Mutating a nanobody against a DUF86 domain-containing protein

The surface this nanobody covers is a mostly helical face of a DUF86 domain-containing protein from Thermoproteaceae. Leucines, isoleucines, valine and phenylalanine form a nonpolar patch, accompanied by arginines, a lysine and acidic side chains.

Target sequence: MARIRALAEYAAKLTAYLDGVVKRGYDLADWDDLMAILHALQLQAQALVDAAQRAASLLGEPAQTYAEAGESLFRRGVFDAEDLRLYRSIVGFRNVVVCGYASVDAARVDEILRTGLYRKVLALIDKIARALPDPQ

Starting nanobody: QVKLQQSGGGLVQPGGSLRLSCAASESIEGFKSVGWYRQAPGNQRELVATIRGGGTIEYADSVKGRFTISRDNAKNTVYLQMNNLEPGDTAVYYCNLVALPFYGSDEDYWGQGTQVTVSS

Co-folded model of the target and the binder:
């Protein structure tokens, strides 16, 4: 069973959910919308950092932190510089959300949705999965 | 580091047209905004036109109806079509991209600047 592939499939479902939210319209002042969106983004970010940490281990550079995993993937050529920069910002976002939704900047969440930036999370997971299709 | 390479510009008579190009070294999809600013001697740099993430386009009032901003995502290139140029359009034009991270500060990137001179 390919754990990284399972994370990619899961992230694809989350991305499709967010696509639907953007298409239908949302209101971040509405608590129900905010909670659902933040949870989906949190799960998406978590899927990425778990995939990265797993991949780093499979490449022989196990990482103690999510940040280290991104560095390992950059050194091994899985991430380019743009990927690593984006990955680091996703780690930072994930850390804030884990500390509590009250700390999250709603204006930034709106920008992530409107620009389609959340889709790049899936793109990074797919890049990891393609680099390590087996045994994961 | 996103690198921006500008091209186009030059000397043109009033009423003429020019097209500016700005090629980015990375994808321009997912950026908070891409756009053009200009700075005439002795003046502050001012917004000319911008495309925000999500596709919203804004123009400075002084260029509405004369300038058109566009982009080609496949080429990572932003364009500014400038028609019916006036002497007041004389300036150095700068391409700007604002990167949008999930967390942390936005990052501004600027092109090298392109001189546009409108003179008879």
């Amino acid at each position: 069973m390919a754990r990284i592939r399972a994370l990619a499939e899961y992230a694809a479902k989350l991305t499709a959910y967010l696509d639907g939210v953007v298409k239908r319209g949302y209101d971040l002042a509405d608590w129900d919308d905010l909670m659902a969106i933040l949870h989906a983004l949190q799960l998406q970010a978590q899927a990425l950092v778990d995939a990265a940490q797993r991949a780093a281990s499979l490449l022989g550079e196990p990482a103690q932190t999510y940040a280290e995993a991104g560095e390992s993937l950059f050194r091994r050529g899985v991430f380019d510089a743009e990927d690593l920069r984006l990955y680091r910002s996703i780690v930072g976002f994930r850390n804030v959300v884990v500390c509590g939704y009250a700390s999250v900047d709603a204006a930034r969440v709106d920008e992530i949705l409107r620009t389609g930036l959340y889709r790049k999370v899936l793109a990074l997971i797919d890049k990891i999965a393609r680099a390590l299709p087996d045994p994961q | 580091q996103v690198k921006l390479q500008q091209s186009g510009g030059g000397l043109v008579q009033p009423g003429g047209s020019l097209r500016l190009s700005c090629a980015a070294s990375e994808s321009i999809e997912g950026f908070k905004s891409v756009g053009w600013y200009r700075q005439a001697p002795g003046n502050q740099r001012e917004l000319v036109a911008t495309i925000r993430g999500g596709g919203t386009i804004e123009y400075a009032d002084s260029v509405k109806g004369r300038f058109t901003i566009s982009r080609d995502n496949a080429k990572n290139t932003v364009y500014l079509q400038m028609n019916n140029l006036e002497p007041g359009d004389t300036a150095v034009y700068y391409c700007n991209l604002v990167a949008l991270p999930f967390y942390g500060s936005d990052e501004d990137y600027w092109g090298q600047g392109t001189q546009v001179t409108v003179s008879s």

Every structure and change in binding described here is computed, and none has been measured. Residues are numbered sequentially along each chain, not by an antibody scheme.

At the start, the binder's CDR3 loop lays F102 against target L86, S89, I90, F93, I112, L117 and V121, with its own L100 and Y103 alongside. The loop also holds target R108 through backbone hydrogen bonds and a salt bridge from D106. In CDR1, binder E26 and K32 pair with target R85 and E111, respectively. All mutations are in the binder, and each set is applied to the best sequence so far, called the working design.

1. With G30A, G54D, A99I and P101L, predicted affinity rises. Binder L101 keeps the backbone hydrogen bond to target R108 and adds packing against R85, L86 and S89. Binder D54 forms a salt bridge with target R114, which glycine only grazed. Binder A30 settles against target K120, although E29 loses its hydrogen bond to that lysine, and binder I99 makes no lasting contact. Extra packing and a matched charge plausibly explain the gain, but no single mutation can be credited. All four enter the working design.

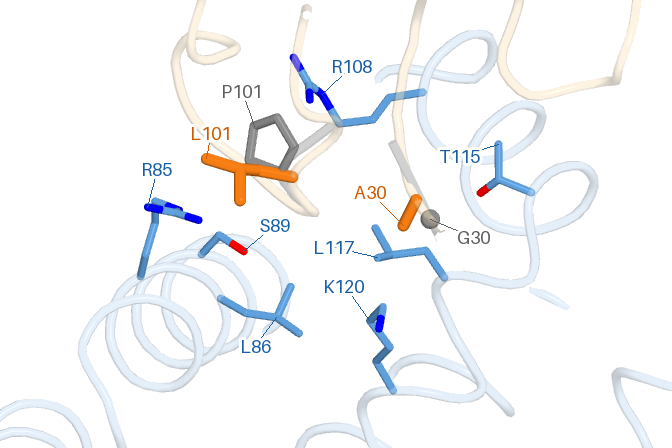
P101L and G30A are shown near target R85, L86, S89 and K120, with old side chains gray, new ones orange and target residues blue. Throughout, dashed lines are the polar contacts of just the one model drawn; the text goes by what most predictions agree on, which may be fewer bonds.

2. L101P and Y103G send computed binding far down, and the model no longer places the nanobody reliably. In the working design, which is retained, Y103 covers target S89, G92, F93 and V96, and glycine has no side chain to do that job. Since the starting binder docks with P101, suspicion falls more on Y103G, though the two are not separated.

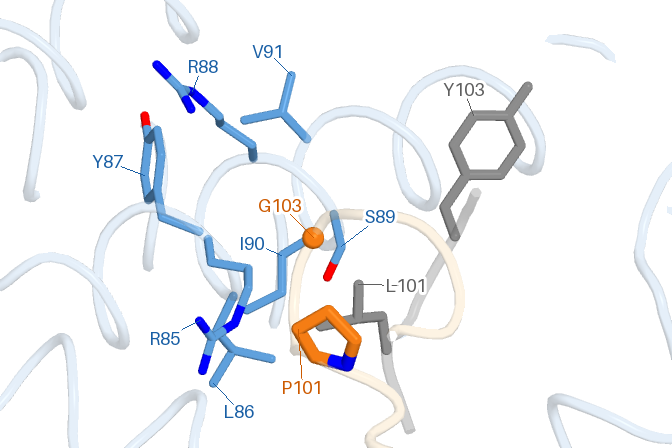
Y103G and L101P are overlaid on the working design's pose, beside target R85, L86, S89 and I90.

3. The design carrying F102L and Y109H is far inferior by the score and is dropped. No dependable complex emerges. Binder Y109 only brushes target R85, whereas F102 spans the target's nonpolar patch. Leucine is also hydrophobic, but it is smaller and lacks the flat ring, so poorer filling of that patch is the likelier cause.

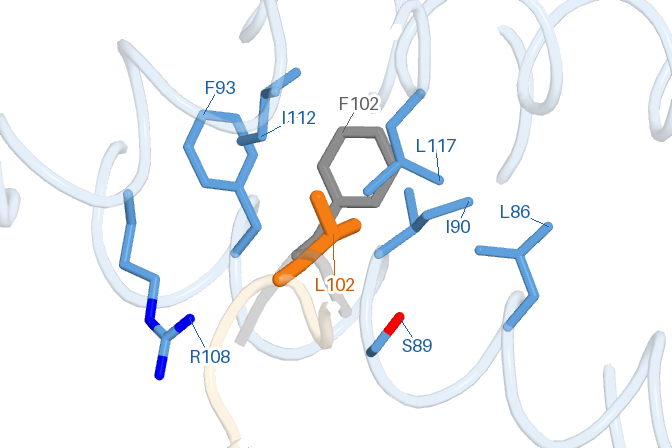
F102L is shown among target L86, I90, F93, I112 and L117.

4. Combining D54G, I99V, L101P and Y103G makes predicted affinity fall steeply, leaving the binding geometry uncertain. This repeats the mutations of design 2 and also removes the acid that pairs with target R114. The repeated pair already suffices for a large loss, so little can be learned about D54G or I99V. The working design stands.

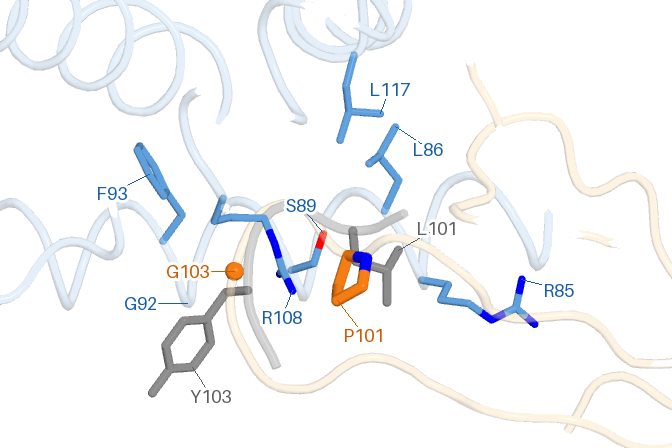
L101P and Y103G appear with target R85, L86, S89, G92 and F93.

5. After F31I and R52F, computed binding goes up. Binder I31 skims target T115 as phenylalanine did, and neither side chain at binder position 52 touches the target consistently. Elsewhere, binder A30 gains packing with target L117, while binder K32 loses packing with target E111, and binder L101 with target R85 and L86. These contacts do not explain the improvement. Both mutations are carried forward.

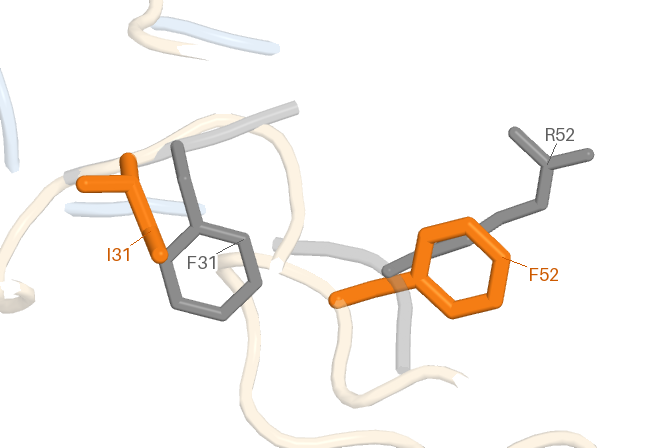
F31I and R52F are shown with no target residue near enough to draw.

6. E29D, I99Y, L100K and Y103R together lower predicted affinity sharply and are discarded. The bound position becomes unclear. In the working design, L100 rests against target R108, E111, T115 and L117, and binder Y103 lies over target F93. Positive charges probably suit these packing sites poorly, especially beside an arginine, although the other two mutations may contribute.

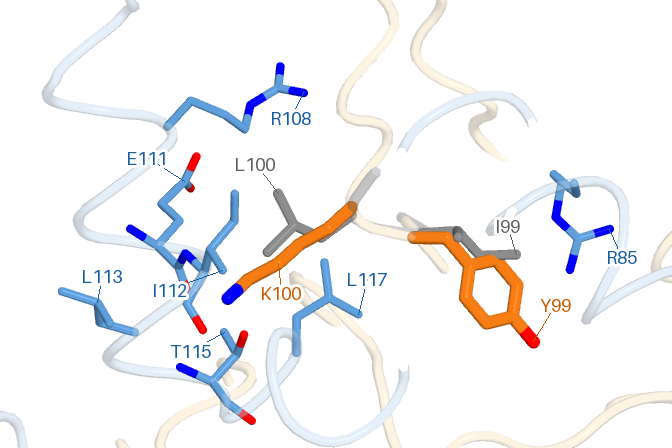
L100K and I99Y are superimposed on the working design's pose, near target R85, R108, E111, T115 and L117.

7. With I57T and S105A, the design is inferior by the score. Neither position holds a stable contact with the target before or after, so the interface offers no explanation. The working design keeps I57 and S105.

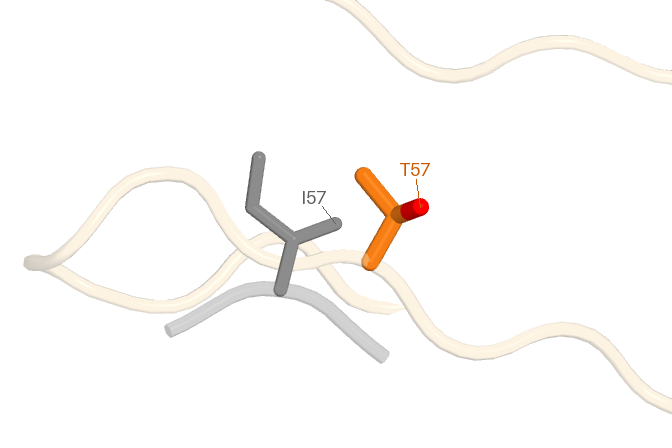
I57T is shown without target residues, as none lies close enough.

8. A30P, D54S, Y103R and G104S bring a large fall in computed binding, with no trustworthy docking, and none is kept. The binder gives up its charge partner for target R114 and again puts arginine where tyrosine covered target F93. Binder G104 makes a backbone hydrogen bond to target R108, and serine there, like proline at binder position 30, could restrict the shapes its loop can take. Any of these may matter.

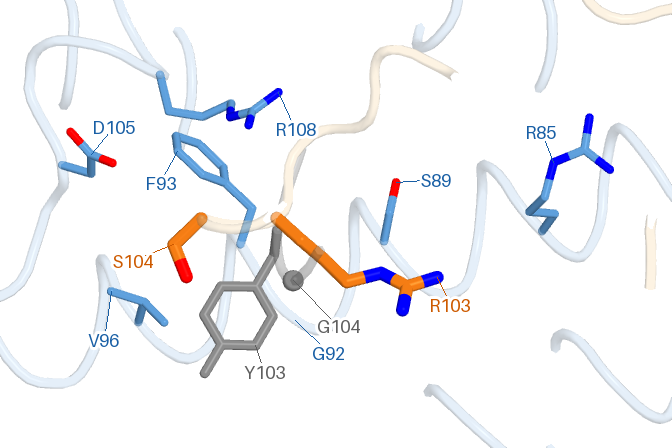
Y103R and G104S are drawn beside target S89, G92, F93, V96 and R108.

9. For L100A with L101G, predicted affinity falls a long way, and no clear binding mode remains. Alanine is probably too short to replace leucine against target T115 and L117. Glycine removes the side chain that meets target S89 and may loosen CDR3. Both leucines stay in the working design.

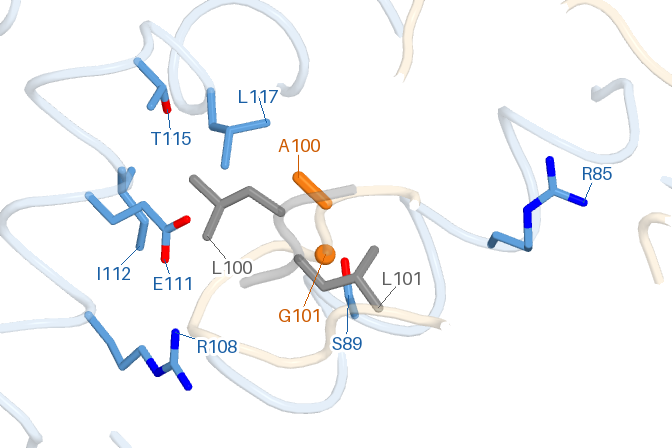
L100A and L101G are seen with target S89, R108, E111, T115 and L117.

10. The set I31N, D54W, I99V and L100I proves far inferior by the score and is set aside. The model cannot settle on a complex. Tryptophan cannot reproduce the salt bridge to target R114, and isoleucine branches closer to the backbone than leucine, which may spoil the fit at binder position 100. The individual effects remain unresolved.

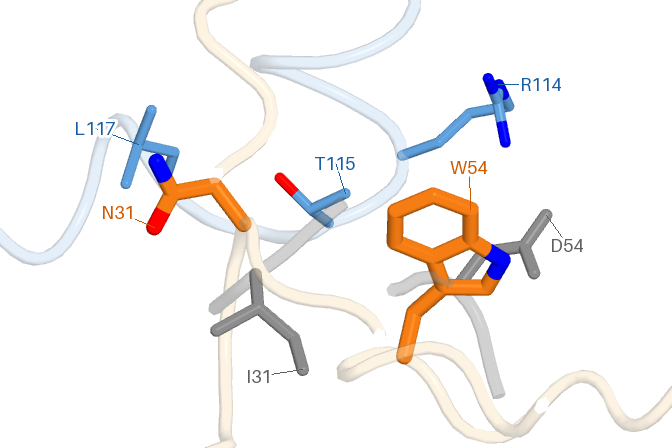
D54W and I31N are laid onto the working design's pose, next to target R114, T115 and L117.

11. When E26Y and L100Q are introduced, computed binding goes down heavily, and the nanobody's placement is unreliable. E26Y removes a possible repulsion from target E82, but also the salt bridge to target R85. L100Q puts a polar amide where leucine met target L117, plausibly weakening nonpolar packing. Neither is adopted.

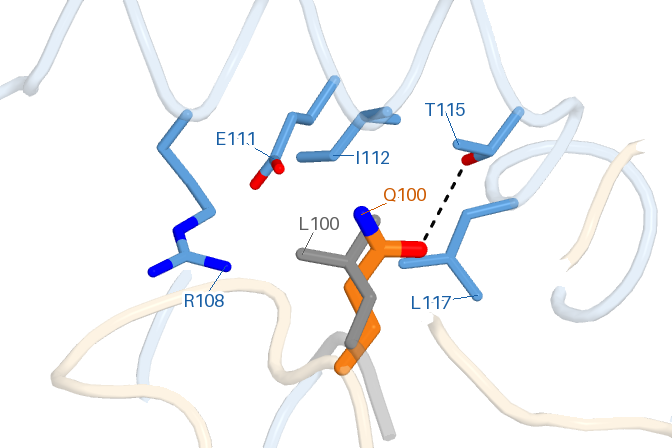
L100Q is pictured with target R108, E111, I112, T115 and L117.

12. L101Y and Y103V raise predicted affinity. Where binder L101 had side-chain packing only with target S89, Y101 also reaches target E82, R85 and L86. It hydrogen-bonds to E82 and preserves the backbone bond to target R108. Binder V103 still covers target S89, G92 and F93, though no longer V96, so a ring is not required there. Target R85 loses its salt bridges to binder E26 and E107 but gains a hydrogen bond with binder Y109. Tyrosine's broad ring and polar tip seem suited to this partly charged edge, though its effect is not isolated. Both mutations join the working design.

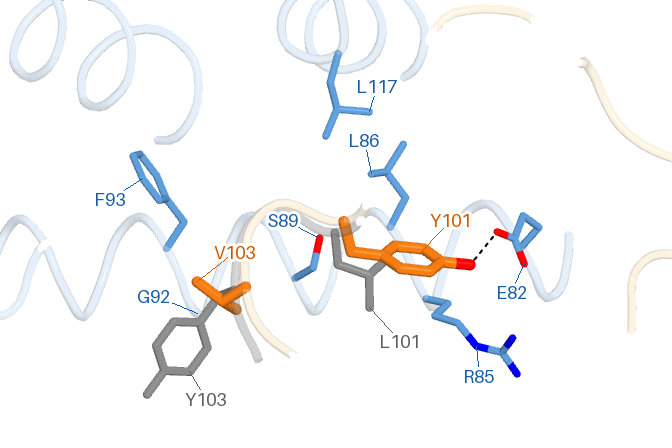
L101Y and Y103V are displayed against target E82, R85, L86, S89, G92 and F93.

13. With A30P and K32P, predicted affinity falls markedly, and no convincing bound arrangement is found. The working design, which remains in place, uses A30 against target L117 and K120, and its K32 pairs with target E111. Proline removes that charge, and two residues with constrained backbones and no amide hydrogen may distort CDR1.

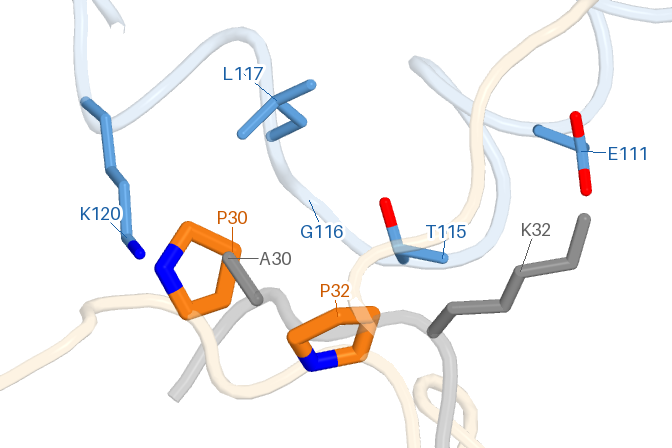
A30P and K32P are placed on the working design's pose, near target E111, L117 and K120.

14. D54G plus Y101G gives a design far inferior by the score. Binder G54 loses the salt bridge to target R114. Binder G101 retains the backbone bond to target R108 but loses the contacts with E82, R85, L86 and S89. Binder E26 and E107 regain their salt bridges to target R85, without making up the deficit. This suggests that at least one of the removed side chains matters, and both are retained.

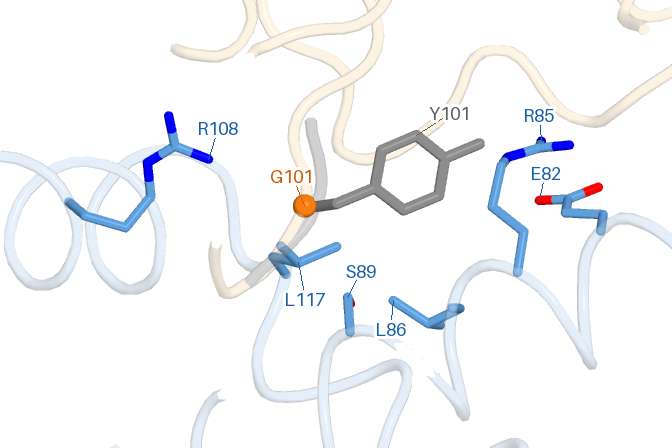
Y101G is shown beside target E82, R85, L86, S89 and R108.

15. E29Y, G53L, L100Y and Y101W take computed binding far down, despite new contacts. Binder Y29 reaches target E82, D83 and L86, binder L53 meets target E111, R114 and T115, and binder Y100 hydrogen-bonds to target T115 and the E111 backbone. However, binder W101 lacks tyrosine's hydrogen bond to target E82, while binder A30 and D54 lose packing with target K120 and R114. The added bulk may disturb the overall fit, and the working design is unchanged.

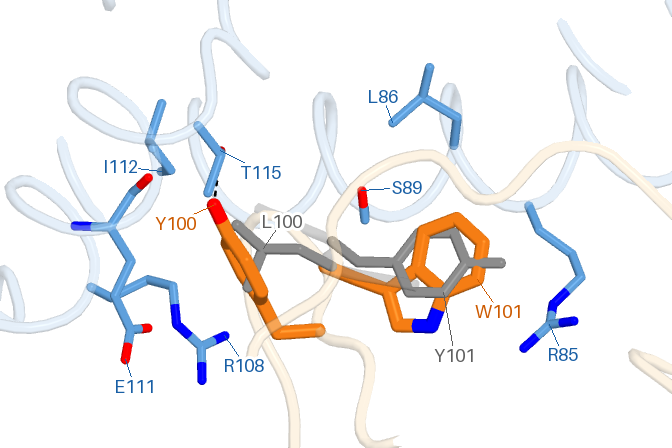
Y101W and L100Y are drawn among target R85, L86, S89, R108, E111 and T115.

The best overall is design 12, carrying G30A, F31I, R52F, G54D, A99I, P101Y and Y103V relative to the start. Its predicted affinity is far higher than the starting nanobody's, and its interface is modelled with moderate confidence.

Final nanobody: QVKLQQSGGGLVQPGGSLRLSCAASESIEAIKSVGWYRQAPGNQRELVATIFGDGTIEYADSVKGRFTISRDNAKNTVYLQMNNLEPGDTAVYYCNLVILYFVGSDEDYWGQGTQVTVSS

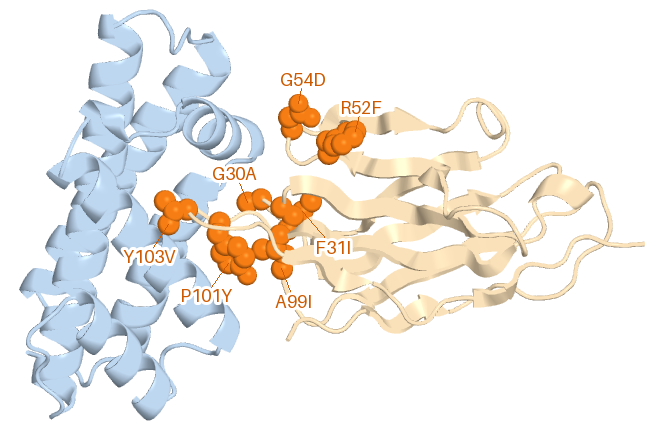
The final complex is shown with the target pale blue, the binder pale orange and side chains that differ from the start as orange spheres.

For this target, the predictions favor a CDR3 that covers the nonpolar patch closely: leucine at binder position 100, phenylalanine at 102, and an uncharged packing residue such as valine or tyrosine at 103. At 101 they favor tyrosine, which can both pack along the target helix and hydrogen-bond to its E82. Around this core, the preferred binder matches charges, with K32 facing target E111, D54 facing target R114 and D106 facing target R108, which the CDR3 backbone also holds. A small alanine at binder position 30 fits against target L117 and K120, while binder I31 and F52 help as a pair for reasons the contacts do not reveal.

The predictions disfavor designs with glycine at binder positions 101 or 103, positive charge at 100 or 103, prolines at 30 and 32, or several bulky additions at once. Every design that replaces binder L100 or F102 fares much worse. Because the mutations come in groups, these preferences are inferences about each position, and together they point to a snug nonpolar core with complementary charges around it.